Fitting a helical minibinder to a bacterial mobilization protein

The site on this bacterial mobilization protein is a mostly helical surface where leucines, valines and aromatic rings lie among arginines, histidines and asparagines. A binder has to cover the greasy parts while leaving the polar groups with water or a partner. The starting binder has 72 residues and meets the site mainly through its second and third helices.

Target sequence: MRRRAVRIQVWVNNDENARLQASAKKSGLSQEGYIRSLINGYVPKAMPPPDYFALMRELHAIGNNLNQLAAKAHATGHLDRTAFQQEADHLRRAVQQIQQAVTAPEPRTEPQGNPNVHPP

Starting binder sequence: SSKEVIEKYKDELEKIKEKASSYSPKEKIKIIARLEKAMNEFMKAIEKKGEPLTKEELDFLMEFADLFKELA

This is the structural model for those sequences.
């Protein structure tokens, strides 16, 4: 026997469909999963972008490395240009990764997130 | 030139540093991308120069380093 044996159908307008699709995507859920959560009394939260915390750790390391490069250049009169380029390349790759991970379409207007204004 | 890049970004970097602790994650991602662009422009300017960095240029590099650490 199927775990879920009851099917419901509902007609929605274009705005409702767009909000549902955007909200499910932001939460990392399928459309059915998002709807099921709402039926069970949960409003799923937006997931943080993948790799955001990794980006913050990389940014801190890059900052430390740039401080060291600048301090050494001040003391010696020479900037290690290869190391500087390596840090710039590192930053570029990290930014590209997180931008690719978060390039899901932004809603033109954020939904309010609350599913009902007039409960029966 | 490096001087032009520093002048182009100086006020913007100061404003970002002032607000660094209050940006949302989405805002931080956009700011980091803009800082990456500014860093690349600075690198190209000092590469064309081919000389040791001036104190002003070293200070600007240190400002980038501090700002990345503040945003993290």
């Amino acid at each position: 026997m199927r775990r879920r044996a009851v099917r419901i159908q509902v007609w929605v307008n274009n705005d409702e469909n767009a909000r549902l699709q955007a909200s499910a995507k932001k939460s990392g859920l399928s459309q059915e999963g998002y709807i099921r959560s709402l039926i069970n009394g949960y409003v799923p939260k937006a997931m943080p972008p993948p790799d955001y915390f990794a980006l913050m750790r990389e940014l801190h390391a890059i900052g430390n490395n740039l401080n060291q490069l600048a301090a050494k250049a001040h003391a010696t009169g020479h900037l290690d240009r290869t190391a500087f380029q390596q840090e710039a390349d590192h930053l570029r790759r990290a930014v590209q990764q997180i931008q690719q991970a978060v390039t899901a379409p932004e809603p033109r207007t954020e939904p309010q997130g609350n599913p009902n204004v007039h409960p029966p | 030139s490096s001087k032009e890049v520093i002048e182009k970004y100086k006020d913007e970097l100061e404003k970002i540093k002032e607000k660094a602790s209050s940006y949302s994650p989405k805002e931080k991602i956009k700011i980091i991308a803009r800082l990456e662009k500014a860093m690349n422009e600075f690198m190209k300017a000092i590469e064309k120069k081919g000389e040791p960095l001036t104190k002003e240029e070293l200070d600007f590099l240190m400002e980038f380093a501090d700002l990345f650490k503040e945003l993290a």

All structures and binding outcomes here are computational estimates, and none has been measured. Every swap is in the binder, and each trial is made from and compared with the working design, the best one so far.

Trial 1. F68->Y may render the binder far less potent than the working design. F68, on the third helix, lies against target L59, I62, L66 and L91, and with tyrosine no reliable complex is predicted. The added hydroxyl probably finds neither room nor a hydrogen-bond partner among these hydrocarbon side chains.

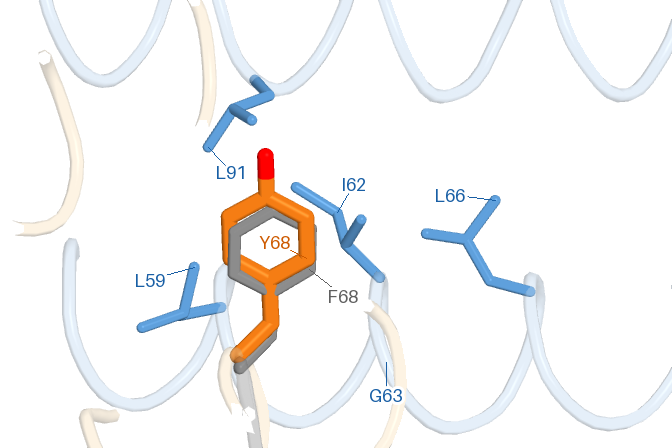
F68->Y laid onto the earlier pose near target L59, I62, L66 and L91, with the old side chain gray, the new one orange and target residues blue. Only one of the repeated predictions is pictured each time, with dashes for its possible hydrogen bonds; the text follows the consensus of the predictions, so the two can differ.

Trial 2. The L53->F variant is compared with the working design, and its predicted binding is much worse. L53, in the loop between the second and third helices, touches target L79. The variant has no dependable placement. Both side chains are hydrophobic, so the trouble may be the broad, rigid shape of the ring.

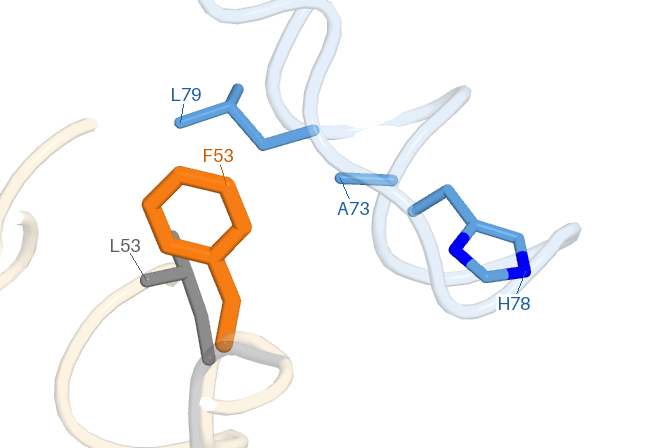
L53->F laid onto the earlier pose near target A73, H78 and L79.

Trial 3. For A33->L, the model expects binding to fall steeply. A33, on the second helix, only grazes target V95 and Q99, and the leucine variant does not dock convincingly. Light contact need not mean spare room, and a larger side chain may push the helices apart.

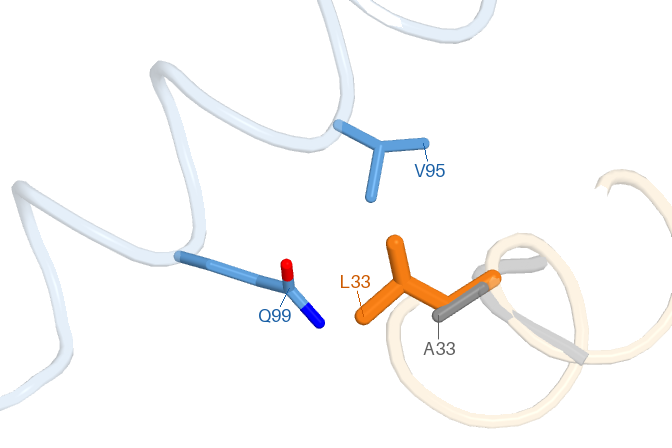
A33->L laid onto the earlier pose near target V95 and Q99.

Trial 4. Introduced into the working design, I32->V + E36->L + F68->K produces a large predicted loss in binding. On the second helix, I32 meets target L55 and L59, while E36 lies along target L91 and forms a salt bridge with target R92. No trustworthy pose emerges. The swaps trim a hydrophobic contact, remove a charge pair and put a charge in the greasy seat of F68, and their effects cannot be separated.

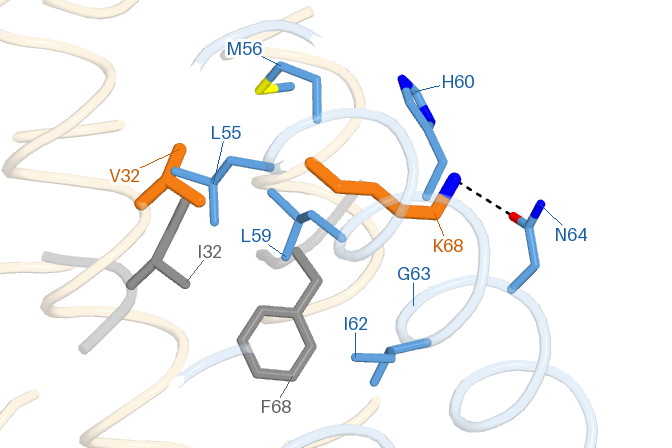
F68->K and I32->V near target L55, M56, L59, H60 and I62.

Trial 5. K26->H is predicted to leave the binder less potent. K26, early in the second helix, forms a salt bridge with target E106, whereas histidine rests against target K45. Binder D66 gains a hydrogen bond to target N67, but binder I29, M43 and L61 lose target Y52, Q85 and A70, respectively. A shorter, mostly neutral side chain is probably a poor substitute in the charge pair.

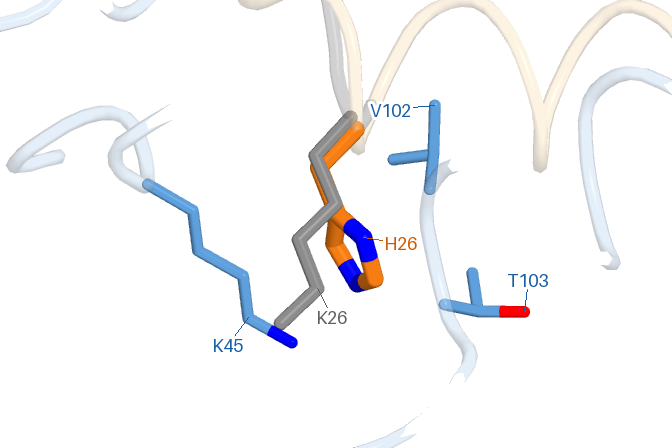
K26->H with the old binder laid onto the new pose, near target K45, V102 and T103.

Trial 6. Set against the working design, the L61->D variant is computed to bind far worse. L61, on the third helix, sits against target A70 and F84, and with aspartate the model cannot place the binder reliably. A short carboxylate would cover little of that nonpolar surface and be costly to strip of water.

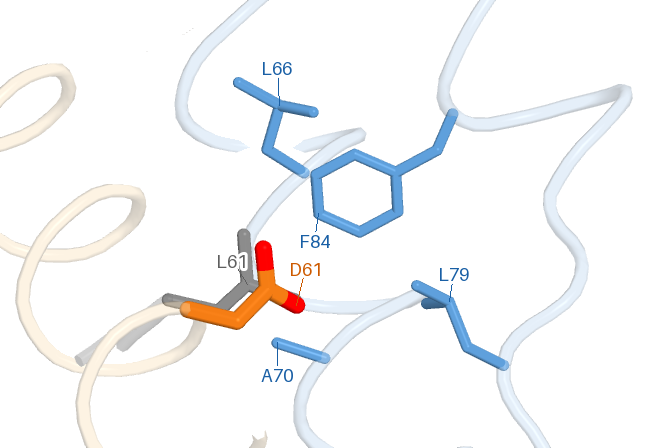
L61->D near target L66, A70, L79 and F84.

Trial 7. For E51->F, the model expects a sharp drop in binding. E51, in the same loop as L53, just brushes target R81, and the variant yields no credible complex. So faint a contact does not explain the result, though a negative charge near that arginine may matter.

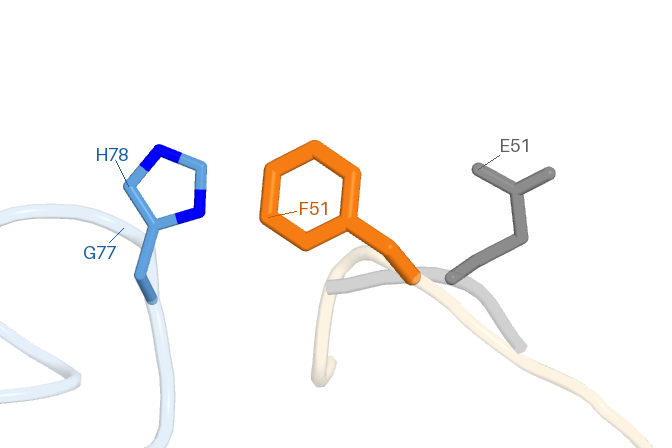
E51->F laid onto the earlier pose near target G77 and H78.

Trial 8. Placed in the working design, F68->A brings a large loss in predicted binding. The pose becomes uncertain, and a methyl group is unlikely to span target L59, I62, L66 and L91 as the ring does. Together with the tyrosine result, this suggests a pocket that needs both filling and a wholly nonpolar occupant.

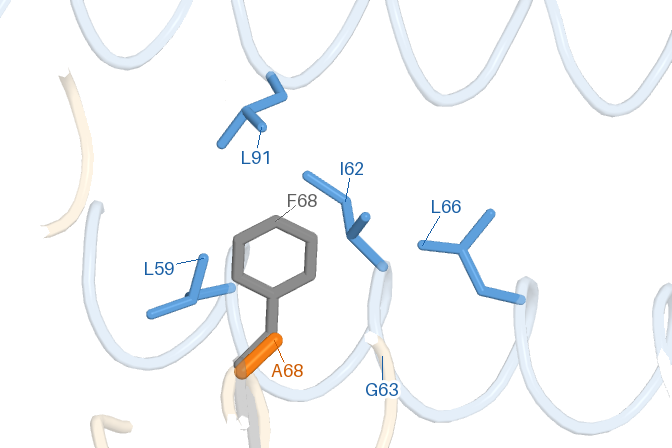
F68->A laid onto the earlier pose near target L59, I62, L66 and L91.

Trial 9. I32->T may make the binder much less potent, by the model's estimate. Isoleucine contacts target L55 and L59, while the threonine variant has no settled position. Threonine keeps the branched shape but is smaller and carries a hydroxyl, which likely suits these leucines poorly.

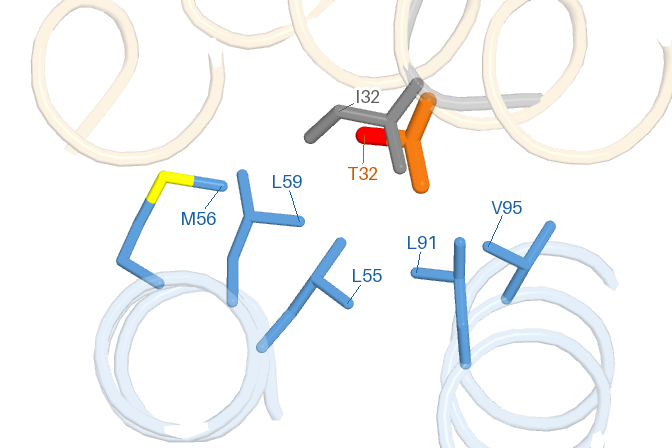
I32->T laid onto the earlier pose near target L55, M56, L59, L91 and V95.

Trial 10. The P25->I variant is weighed against the working design, and its modelled binding is far worse. P25, at the start of the second helix, leans on target Y52. No firm pose is found with isoleucine. It could also make a nonpolar contact with a tyrosine, so the contacts leave this loss unexplained.

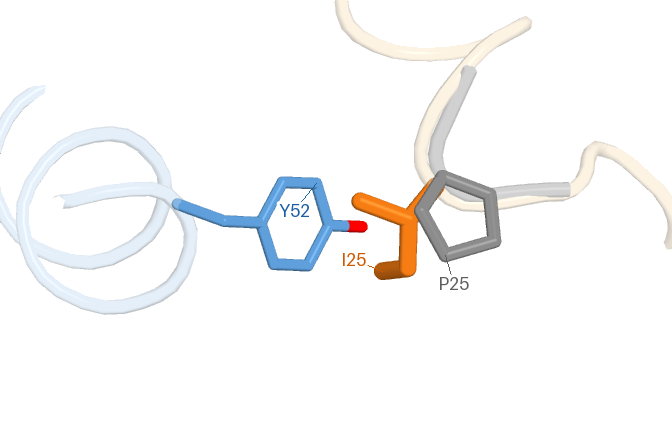
P25->I laid onto the earlier pose near target Y52.

Trial 11. For K26->M + L58->F + L61->A, the model expects binding to fall a long way. K26 pairs with target E106, L58 on the third helix touches target H74, and L61 covers target A70 and F84. The variant cannot be placed with confidence. The lost charge, the bulkier ring and the shortened side chain could each contribute.

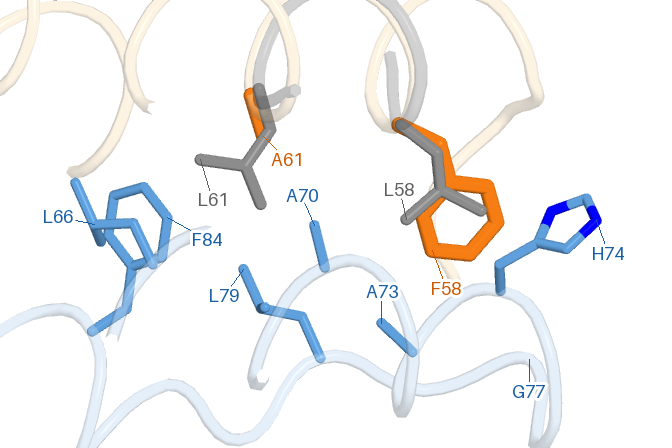
L58->F and L61->A near target A70, A73, H74, L79 and F84.

Trial 12. Introduced together, I29->F + E36->I + A65->Q produces a large predicted loss. I29, on the second helix, contacts target Y52 and I98, and A65, on the third, sits close against target G63, L66 and N67. No dependable complex results. Crowding at 29 or 65 is plausible, as is the cost of losing the salt bridge from E36 to target R92.

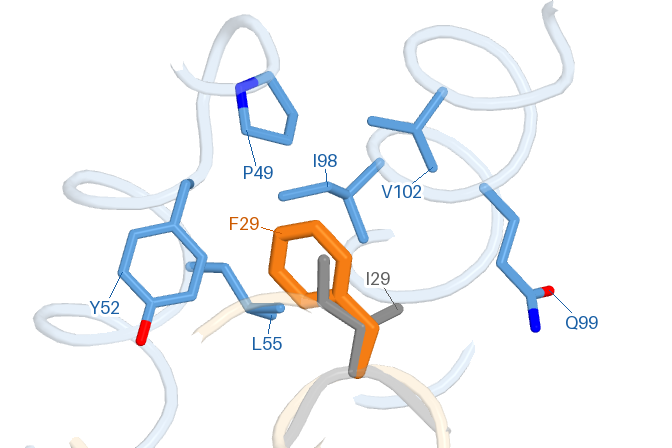
I29->F laid onto the earlier pose near target Y52, L55, I98 and V102.

Trial 13. P25->T is expected to render the binder far less potent. A pose is obtained, and threonine touches target Y52 as proline does. Binder D66 gains a hydrogen bond to target N67, while binder A65 loses target G63. These small shifts do not account for so large a drop.

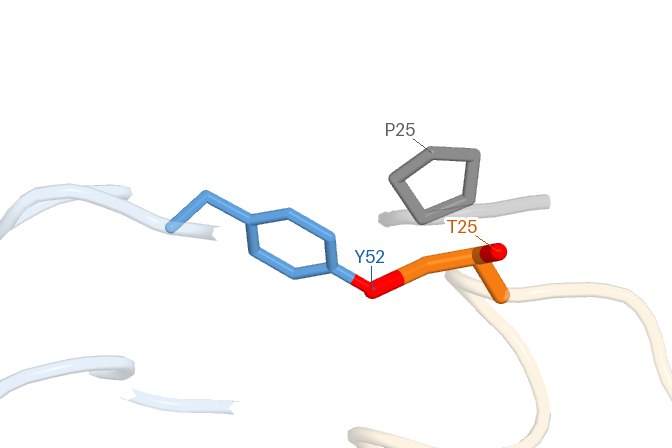
P25->T beside target Y52.

Trial 14. The M43->E variant is compared with the working design, and its predicted binding is better. M43, on the second helix, contacts target F84, Q85 and A88, and glutamate keeps F84 and Q85. Elsewhere, binder E36 reaches target V95, binder M62 reaches target N67 and binder F68 reaches target G63. Glutamate may suit this partly polar edge, laying its carbon stem on the ring and bringing negative charge near the target's arginines. E43 enters the working design.

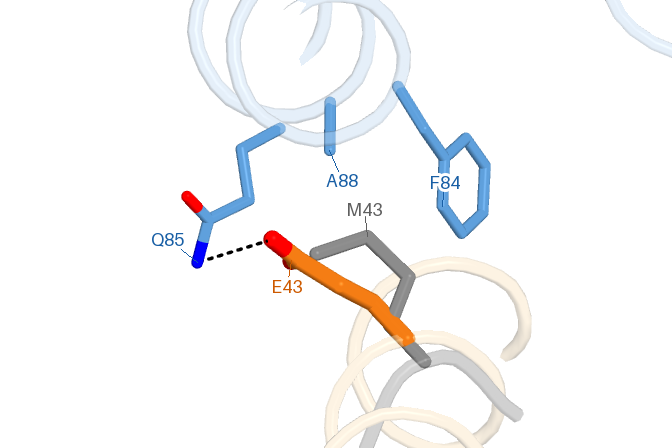
M43->E near target F84, Q85 and A88.

Trial 15. For K28->Y + I32->F + L61->V, the model expects binding to drop steeply. In the working design, K28 on the second helix rests on target Y52, I32 on target L55 and L59, and L61 on target L66, A70 and F84. The variant has no reliable pose. The new rings may crowd the interface or valine may fall short, but no swap is isolated.

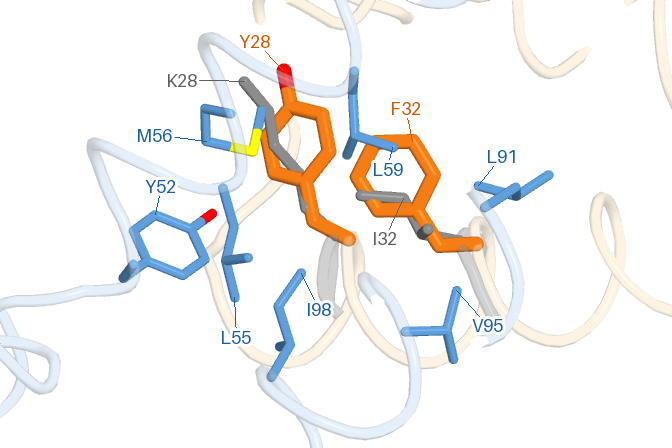
I32->F and K28->Y near target Y52, L55, M56, L59 and V95.

Trial 16. Introduced into the working design, A65->G produces a gain in predicted binding. Alanine presses on target L66 and N67, while glycine only skims them and target G63. Binder M62 gains a backbone hydrogen bond to target N67 and contact with target A71, and binder M39 reaches target L91. Glycine usually costs helix stability, but removing the methyl may let the helices settle closer. G65 is carried forward.

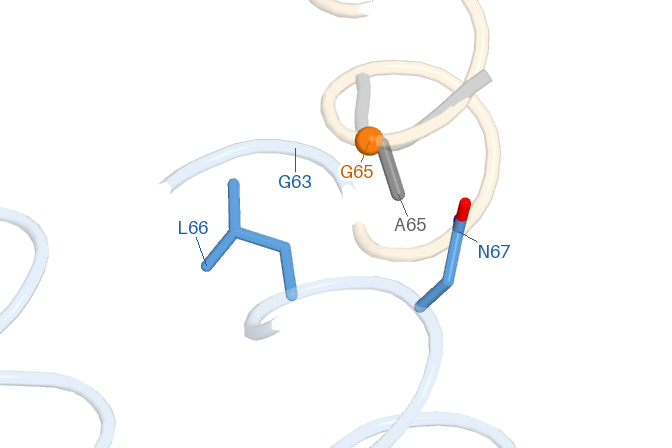
A65->G near target G63, L66 and N67.

Trial 17. P25->I + I29->V + M39->F may render the binder more potent, according to the model. I25 keeps the contact with target Y52. V29 gives up that tyrosine, keeps target I98 and adds target Q99 and V102. F39, on the second helix, meets the same target residues as methionine, L66, F84, A88 and L91, and its ring may fill that hollow more fully. Binder I32 gains target M56 and V95, and binder N40 hydrogen-bonds to target R92, while binder F68 loses target I62 and G63.

No single swap can take the credit. P25->I alone was strongly disfavored in an earlier design, so its effect may depend on the accompanying changes, or the other swaps may outweigh it. All three join the working design.

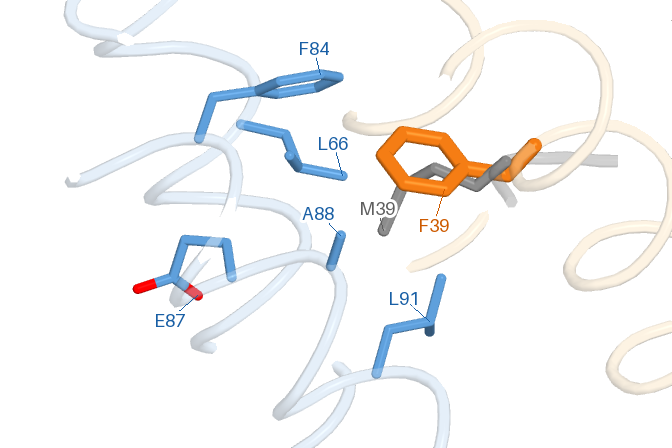
M39->F near target L66, F84, A88 and L91.

Trial 18. Set against the working design, the L61->K variant is computed to bind worse. Leucine contacts target L66, A70 and F84, and lysine keeps only F84. Binder E36 and N40 also lose contact with target R92, including the N40 hydrogen bond. As with aspartate, a charged side chain seems a poor match for this nonpolar patch, and L61 stays.

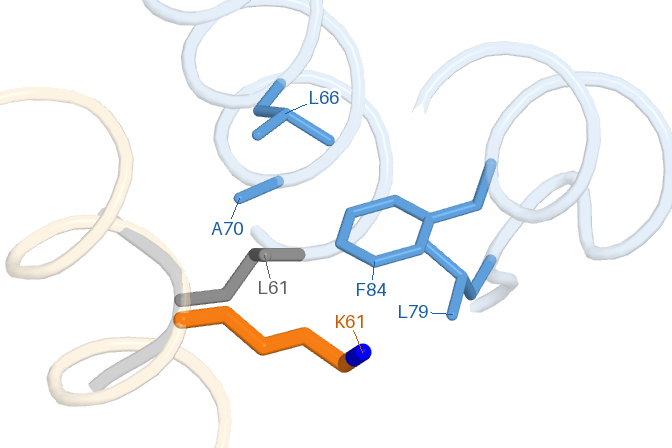
L61->K near target L66, A70, L79 and F84.

The best design overall comes from trial 17 and carries P25->I + I29->V + M39->F + M43->E + A65->G. Its predicted binding is far better than that of the start, and its interface is modelled with confidence.

Final binder sequence: SSKEVIEKYKDELEKIKEKASSYSIKEKVKIIARLEKAFNEFEKAIEKKGEPLTKEELDFLMEFGDLFKELA

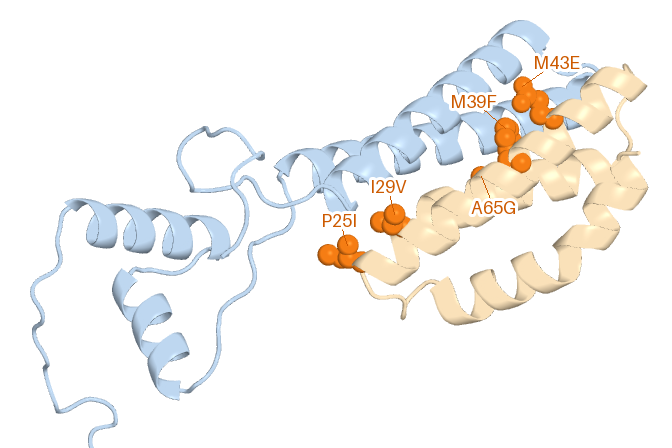
The whole final complex, with the target pale blue, the binder pale orange and the side chains that differ from the start as orange spheres.

For this target, the predictions favor a closely fitted hydrophobic center. Binder F68 covers target L59, L66 and L91, binder L61 covers target L66, A70 and F84, and binder I32 covers target M56, L59 and V95. No variant that replaces any of them is favored. Binder F39 adds a ring beside target F84 and L91, while I25 meets target Y52 and V29 meets target I98 and V102, though these three are supported only as a set. Where the third helix passes target G63, L66 and N67, small side chains are preferred, with glycine ahead of alanine at binder position 65.

Around that center, the predictions favor polar partners. In the final model, binder E43 forms a salt bridge with target R92, which also contacts binder E36 and hydrogen-bonds to binder N40. Binder E51 pairs with target R81, and binder D66 and K69 hydrogen-bond to target N67. Lysine is preferred to histidine at binder position 26, although its salt bridge is absent from the final model. The binder changes to avoid are a hydroxyl at 32 or 68, a cavity at 68, a charge at 61, extra bulk at 33, an aromatic ring at 51 or 53, and replacing P25 on its own.